# A nanobody against 8-oxo-dGTP diphosphatase

The target is 8-oxo-dGTP diphosphatase from a Porticoccaceae bacterium, a type of enzyme that clears away oxidised nucleotides.

Target sequence: MNVVIGIISRCNDIKIDEVLISKRPKGSLQGDLWEFPGGKIETEEAEFDALRRELKEELDINVSVAEKVLQFSHKYPEELIVFSVWYVRDFNGNATGKEGQKIAWVSCEKLKEYSFPVANTSILRWISQNI

Starting nanobody: EVQLVESGGGLVQAGGFLRLSCELRGSTLDNVTVAWFRQAPGKEREFVAGMGYFTLYAEFVKGRFTISRDNAKSTVYLQMSSLKPEDTAIYFCARIDDPGIIPLNGPYDYWGRGTQVTVSS

In silico complex, binder last:
């Protein structure tokens, strides 16, 4: 299965970069883990189109500029998932949890205070070294 | 100590081909991703191709380049064909000690010193 992930950043009022994370209200992975927004790439859908669609559906934002920054895979008991990670450089709208998920804007330094699935380790490393 | 040594660069006419080699000295190809990057004068270094558990190519490659490996020689190759003047750059190989990830803009754990490729028109 192929999944797109968005790293969505903003610069807050004191010029500290923040990234958007979310937590599903029901059916979340063990321990109320946080995650990065994204979703499954549909058949014959380009990765950027999937990113725009998923972020519009989940957060009500319109992505205008993004770049792919890493790709990785993770073996789950039921299947292998390939993650394509995109850094969102420009978007319009105010992010809200349109699907009832909790969202948070978190400084890169404070991300370590949140619990993420093990699969997200490479994303967190990328953020710490690039943002 | 781990060293990455690129070779196979040189001068070639447009439409030609080259094979670059990246030898991993002091280690094997087990449990690593190896990638090729390039940097043209006045430009930022950009991802070309990477190989770990899976293979990824930059969009501009469009099937012209093929990454491959020889485990016995601890060497990764970049076979380049249909070369264009805009492919002129220093080509670097890089290694990250995780075969399940391919970073497109770094960071990597180890870098080679690069090999020059010049494509004349």
């Amino acid at each position: 299965m192929n999944v797109v992930i968005g790293i969505i950043s903003r610069c807050n009022d004191i010029k500290i970069d923040e990234v958007l994370i979310s937590k599903r209200p029901k059916g979340s992975l063990q321990g109320d883990l946080w995650e990065f927004p994204g979703g499954k790439i549909e058949t014959e859908e380009a990765e950027f189109d999937a990113l725009r669609r998923e972020l519009k559906e989940e957060l009500d934002i319109n992505v205008s500029v993004a770049e792919k920054v890493l790709q990785f895979s993770h073996k789950y008991p039921e299947e292998l998932i390939v993650f394509s990670v995109w850094y969102v450089r420009d978007f319009n709208g105010n992010a809200t949890g349109k699907e009832g998920q909790k969202i948070a804007w978190v400084s890169c330094e404070k991300l370590k205070e949140y619990s993420f699935p093990v699969a997200n380790t490479s994303i967190l490393r990328w953020i710490s070294q690039n943002i | 100590e781990v060293q990455l040594v690129e070779s196979g660069g040189g001068l070639v006419q447009a439409g030609g081909f080259l094979r670059l080699s990246c030898e991993l000295r002091g280690s094997t190809l087990d449990n690593v991703t190896v990638a090729w990057f390039r940097q043209a004068p006045g430009k930022e270094r950009e991802f070309v191709a990477g190989m770990g558990y899976f293979t990824l190519y930059a969009e501009f490659v469009k099937g012209r380049f093929t990454i491959s490996r020889d485990n016995a020689k601890s060497t990764v190759y970049l076979q380049m064909s249909s070369l264009k003047p805009e492919d002129t750059a220093i080509y670097f190989c890089a290694r990250i000690d995780d075969p399940g990830i391919i970073p497109l803009n770094g960071p990597y754990d180890y870098w080679g010193r690069g090999t020059q490729v010049t494509v004349s028109s």

The site combines a target strand, Lys68 to Ser73, with a helical stretch, Ser122 to Asn130. Numbering is sequential along each chain rather than by an antibody scheme, and all mutations are in the nanobody. Every structure and outcome here is computed, with no experiment behind it.

## CDR2 and CDR3 along the strand and helix

Is the F54D, G106Y mutant worse at binding than the starting design?

Prediction: No, it is better, and both mutations carry forward. In CDR2, Asp54 trades phenylalanine's packing on target Gln71 and Phe72 for a hydrogen bond to Ser73. In CDR3, Tyr106 packs on target Trp126 and hydrogen-bonds to Arg125, where glycine made little contact. Either could explain the gain.

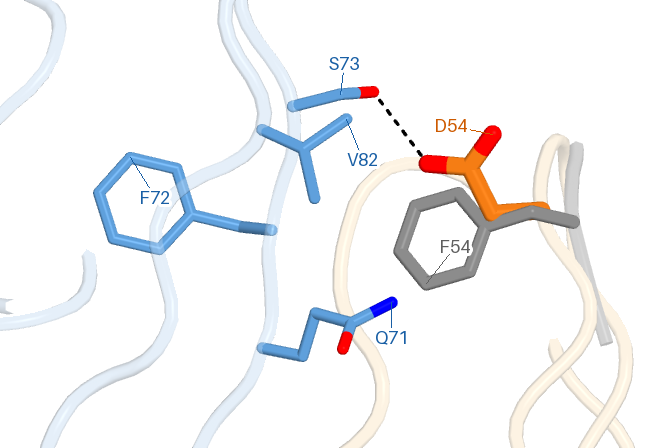
F54D, old side chain gray and new orange, with target Gln71, Phe72 and Ser73 in blue. The close-ups each come from a single predicted structure, whose polar contacts are dashed; the description keeps to bonds found in a majority of the models.

How do I102H and N105F affect the bound state?

Prediction: It is greatly destabilised, with no reliable pose. Ile102 paired its backbone with target Gln71, while Asn105 hydrogen-bonded to target Glu67 and Trp126. Phenylalanine's side chain cannot make such bonds, though histidine may share the blame.

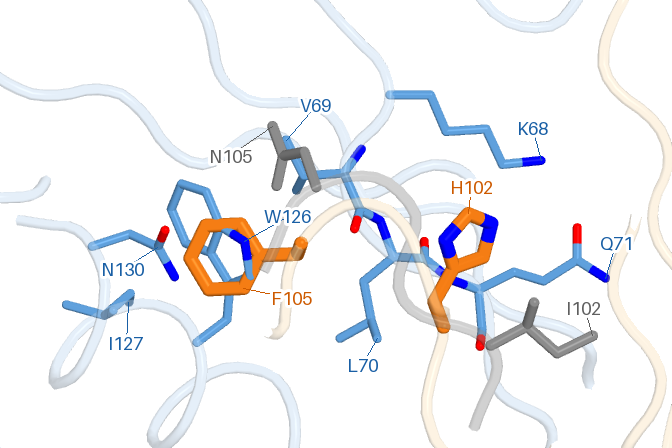
I102H and N105F laid onto the earlier pose, with target Val69, Gln71 and Trp126.

Do I101L and Y106E compromise binding?

Prediction: No, binding is about the same, and neither is kept. Residue 101 shifts from target Phe72 to Ser122, while Glu106 finds no steady partner. Nanobody Asp98 loses a salt bridge to Arg125, but new CDR2 contacts may compensate.

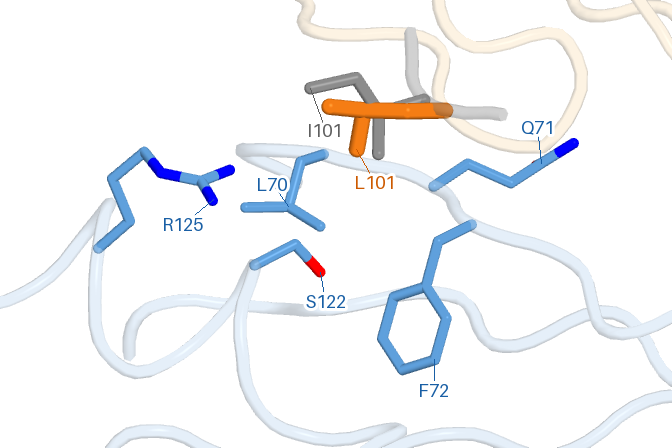
I101L with target Phe72 and Ser122.

With L56V and N105P, does the nanobody hold on any differently?

Prediction: Yes, it loses hold badly, and no pose is convincing. Valine shortens the side chain that rested on target Gln71. Proline removes both Asn105's amide side chain and its backbone NH, so either change could be responsible.

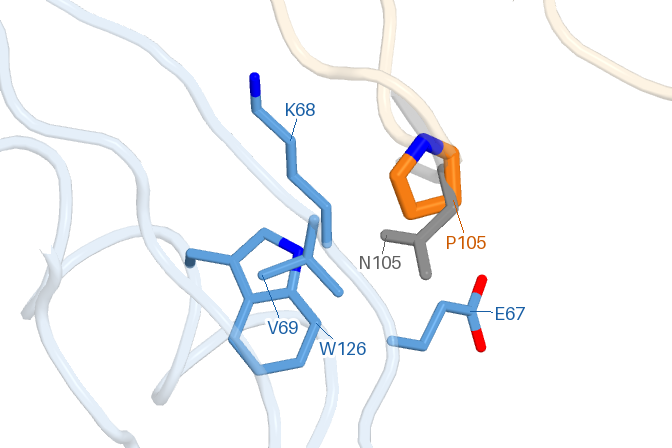
N105P with target Glu67, Val69 and Trp126.

Is the L104N, N105E mutant worse at binding than the best design so far?

Prediction: Yes, far worse, with no dependable pose. Leu104 lay against target Lys68, Val69 and Leu70, a surface that asparagine probably covers poorly. Glu105 may also be repelled by target Glu67.

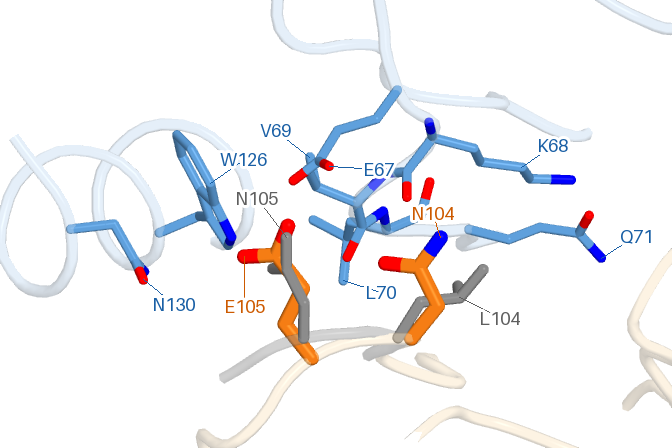
L104N and N105E laid onto the earlier pose, with target Glu67, Lys68, Val69 and Leu70.

What does P103K do to the bound state?

Prediction: It is severely destabilised and the pose becomes uncertain. Pro103 packed against target Leu70, and this lone change suggests that a flexible, charged side chain suits that nonpolar spot badly.

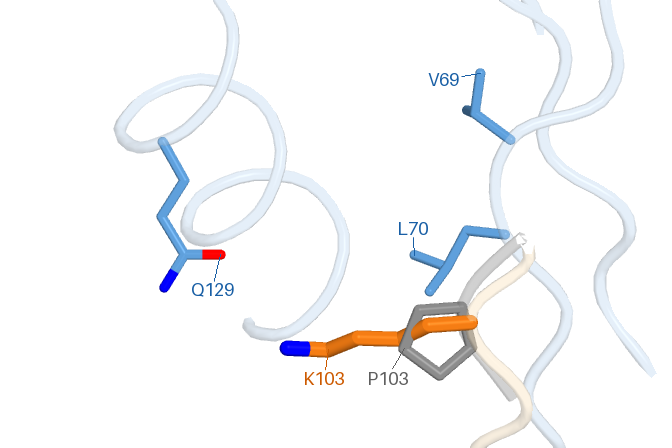
P103K with target Val69 and Leu70.

Do I102V and N105E compromise binding?

Prediction: Yes, heavily, leaving no trustworthy pose. Valine could in principle keep Ile102's backbone bond to target Gln71. Suspicion therefore falls on the acid replacing Asn105 near target Glu67, although it is not tested alone.

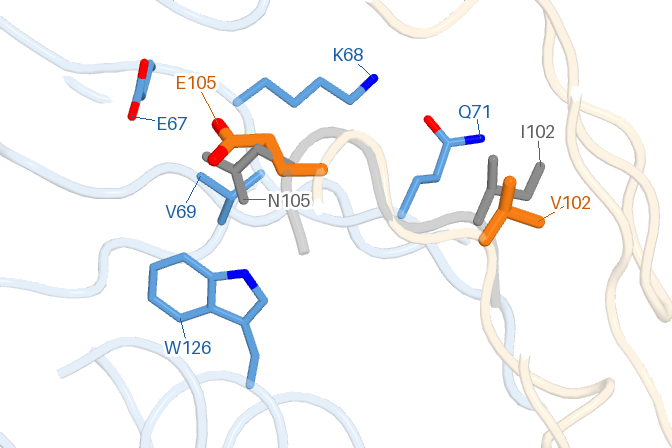
I102V and N105E with target Glu67, Gln71 and Trp126.

If we swap in L56W, does the nanobody's grip change?

Prediction: Yes, it weakens drastically, with no settled pose. Leu56 fitted against target Gln71, and tryptophan's double ring is probably too bulky for that space.

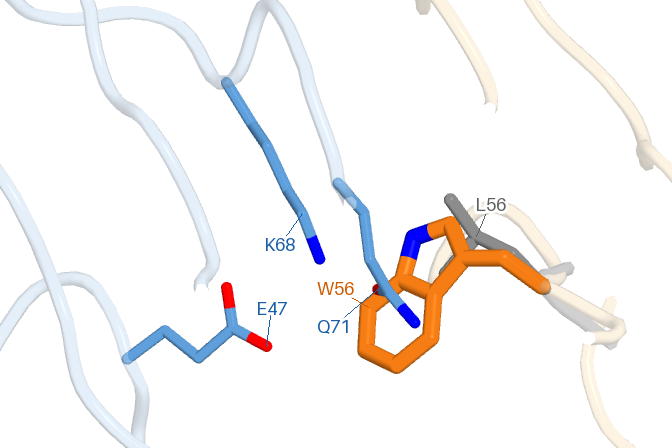
L56W with target Lys68 and Gln71.

Does the Y106Q mutant bind worse than the best design so far?

Prediction: No, they are comparable, and tyrosine stays. Gln106 only grazes target Trp126 and Asn130, giving up tyrosine's packing and its bond to Arg125. Those contacts appear dispensable at this stage.

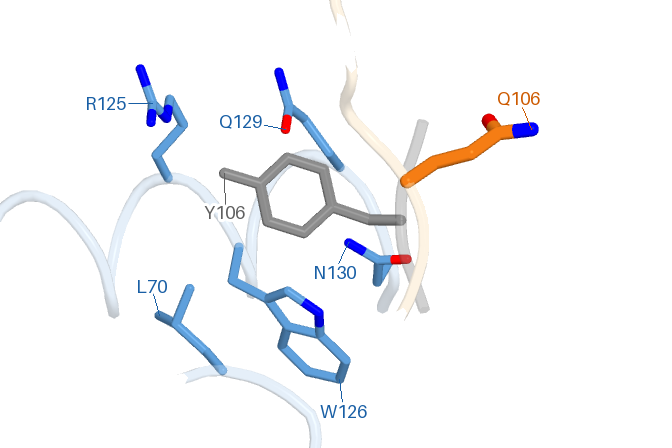
Y106Q with target Arg125, Trp126 and Asn130.

## CDR3 near Ser73 and the neighbouring contacts

How would you characterise the impact of G100W on the bound state?

Prediction: It is greatly stabilised, and Trp100 carries forward. Glycine only brushed the target strand, whereas tryptophan packs against Ser73 and forms a backbone hydrogen bond with it. Added surface and a less flexible backbone plausibly secure the pairing. Nanobody Asp54 switches its bond from Ser73 to Gln71.

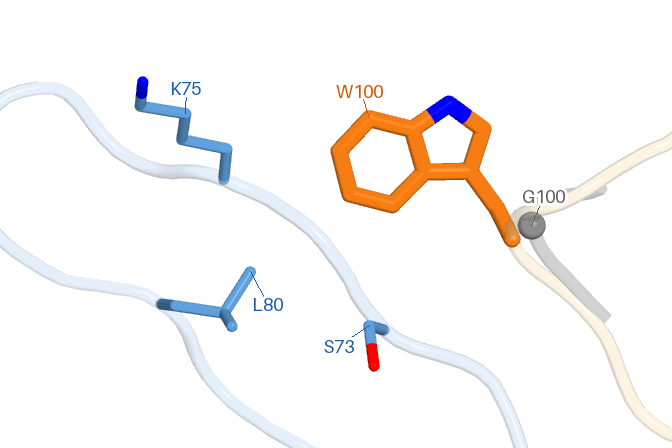
G100W with target Ser73, Lys75 and Leu80.

Is binding compromised by D54S, L104Q and Y106D?

Prediction: Yes, severely, with no credible pose. The changes affect Asp54's bond to target Gln71, Leu104's nonpolar contact with the strand, and Tyr106's packing, now on target Gln129. A polar residue at 104 is a suspect again, but the three cannot be separated.

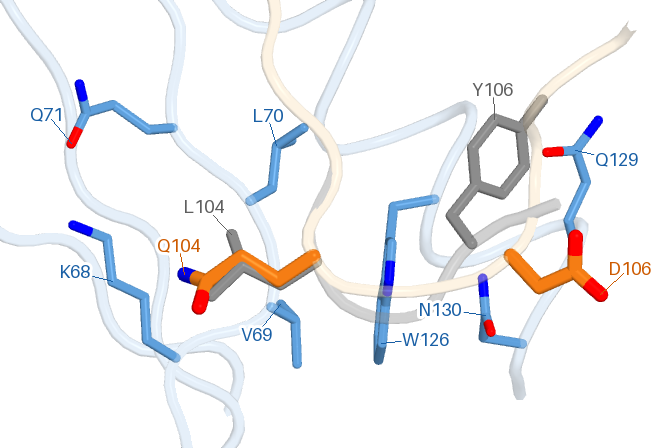
L104Q and Y106D laid onto the earlier pose, with target Val69, Leu70 and Gln129.

With W100R and I101Y, does the nanobody hold the target differently?

Prediction: Yes, it largely loses hold, and its placement is uncertain. Arginine replaces the ring lying on target Ser73, while tyrosine may crowd the spot where Ile101 met target Phe72.

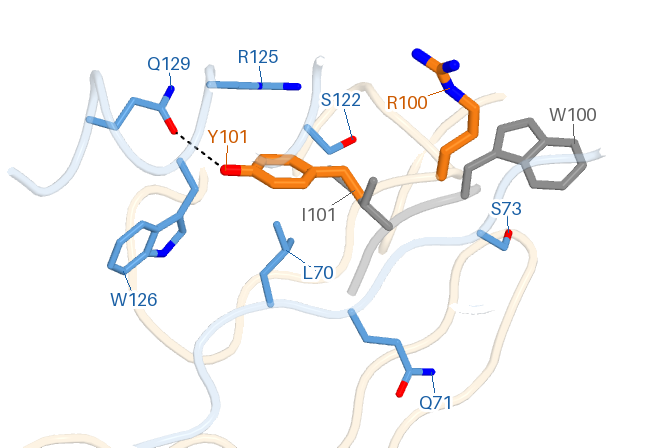
W100R and I101Y with target Leu70, Ser73 and Ser122.

## CDR3 between the helix and the strand edge

Is the I101V, P103Y, P107E mutant worse at binding than the best design so far?

Prediction: No, it is better, and all three carry forward. Val101 keeps target Phe72 and adds Ser122. Tyr103 keeps target Leu70, packs on Ser122 and Trp126, and hydrogen-bonds to Ser122's backbone. Where Pro107 had no steady contact, glutamate forms a salt bridge with target Arg125 and reaches Trp126, Gln129 and Asn130. Wider coverage of the helix probably helps, though the credit cannot be divided.

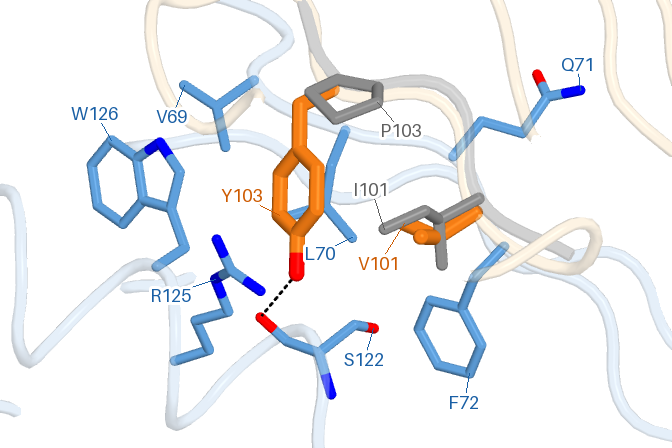
I101V and P103Y with target Leu70, Phe72, Ser122 and Trp126.

What happens to the bound state with N105S?

Prediction: It is sharply destabilised, with no reliable pose. Asn105 hydrogen-bonds to target Asn130 at this stage, and serine may be too short to substitute. With all other replacements also faring badly, asparagine's particular size and amide group seem to matter.

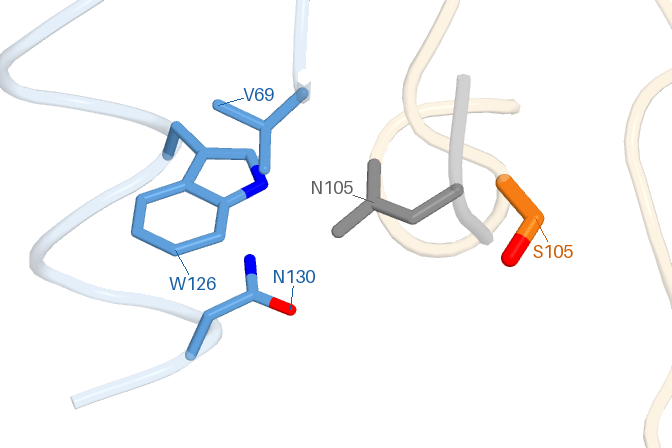
N105S laid onto the earlier pose, with target Val69, Trp126 and Asn130.

Do L56V and E107L compromise binding?

Prediction: Yes, greatly, and no clear pose emerges. Leucine cannot reproduce Glu107's salt bridge to target Arg125, while Val56 may fall short of target Gln71. Neither is tested alone.

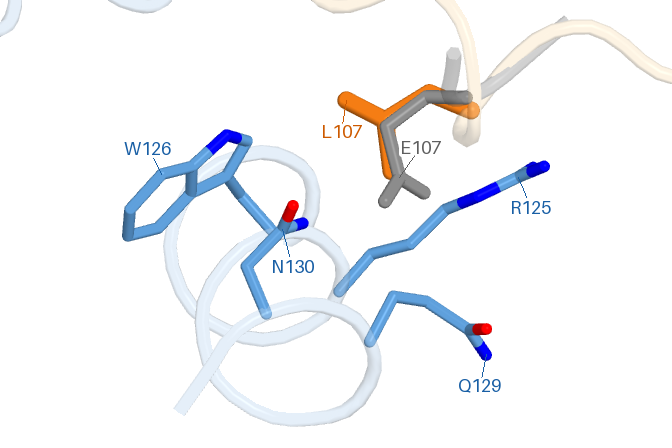
E107L laid onto the earlier pose, with target Arg125, Gln129 and Asn130.

If we swap in L104Y, does the nanobody hold on any differently?

Prediction: Yes, it holds on less well. Tyr104 retains leucine's backbone bond to target Val69 and its packing on Lys68 and Val69, but loses Leu70. The large ring may fit this edge less comfortably.

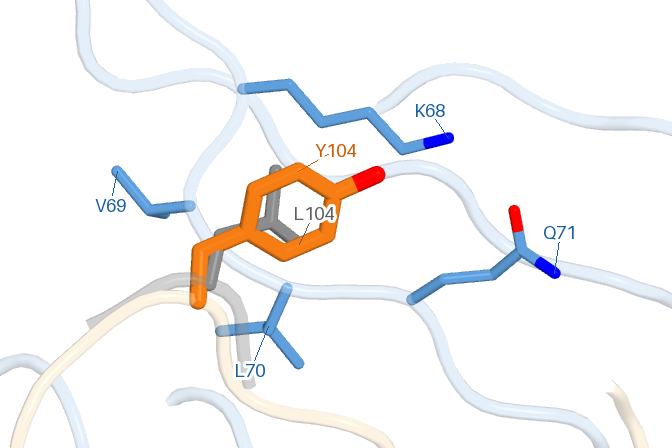
L104Y with target Lys68, Val69 and Leu70.

Do I96L and L104I make binding worse than in the best design so far?

Prediction: No, it improves, and both carry forward. Residue 96 goes from grazing target Arg125 to no steady contact. Ile104 keeps the same contacts as tyrosine, so losing Leu70 cannot by itself explain tyrosine's result. Isoleucine's branching may favor a strand-like backbone, though it is not tested alone. Nanobody Asn105 gains backbone bonds to Val69 and Trp126, and Asp98 regains its salt bridge to Arg125, while Glu107 sheds several helix contacts.

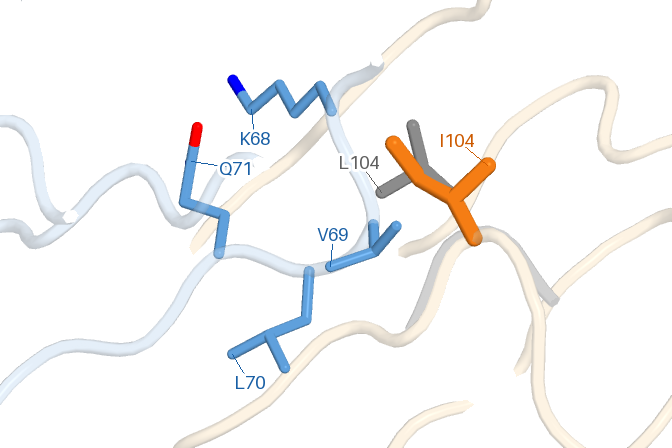
L104I with target Lys68, Val69 and Leu70.

How do W100R and Y106H affect the bound state?

Prediction: It is strongly destabilised. Arg100 keeps the backbone bond to target Ser73 but loses the packing, and His106 gives up tyrosine's contact with target Trp126 and Gln129. The new bonds of nanobody Asn105 and Asp98 also vanish. Backbone pairing at 100 appears insufficient by itself.

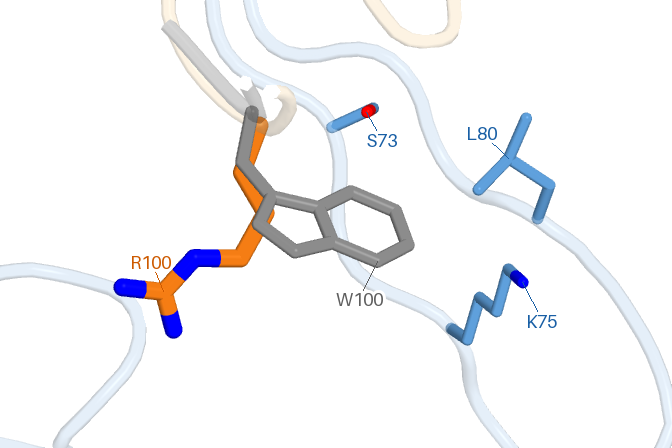
W100R with target Ser73, Lys75 and Leu80.

## What this target wants from a binder

The best design overall carries F54D, I96L, G100W, I101V, P103Y, L104I, G106Y and P107E. It has a confidently modelled interface and is predicted to bind far better than the starting nanobody.

Final sequence: EVQLVESGGGLVQAGGFLRLSCELRGSTLDNVTVAWFRQAPGKEREFVAGMGYDTLYAEFVKGRFTISRDNAKSTVYLQMSSLKPEDTAIYFCARLDDPWVIYINYEYDYWGRGTQVTVSS

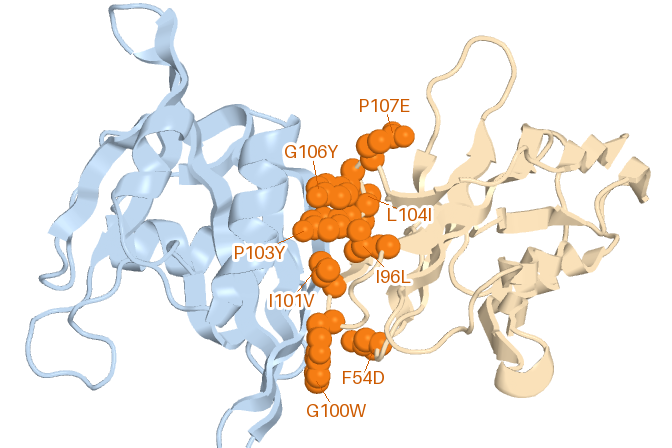
The final complex, target pale blue and nanobody pale orange, with mutated side chains as orange spheres.

The predictions favor a CDR3 that pairs its backbone with the target strand, with nanobody residues 100, 102 and 104–105 bonding to target Ser73, Gln71 and Val69 respectively. They favor tryptophan at 100, the clearest single gain, compact nonpolar side chains at 101, 102 and 104, and asparagine at 105. Toward the helix, the best design uses tyrosines at 103 and 106 against target Trp126 and an acid at 98 to meet Arg125. In CDR2, Asp54 and Leu56 engage target Gln71.

Single mutations argue against tryptophan at 56, lysine at 103, tyrosine at 104 and serine at 105. Arginine at 100, valine at 56 and polar residues at 104 also look unfavorable, though they appear only alongside other mutations.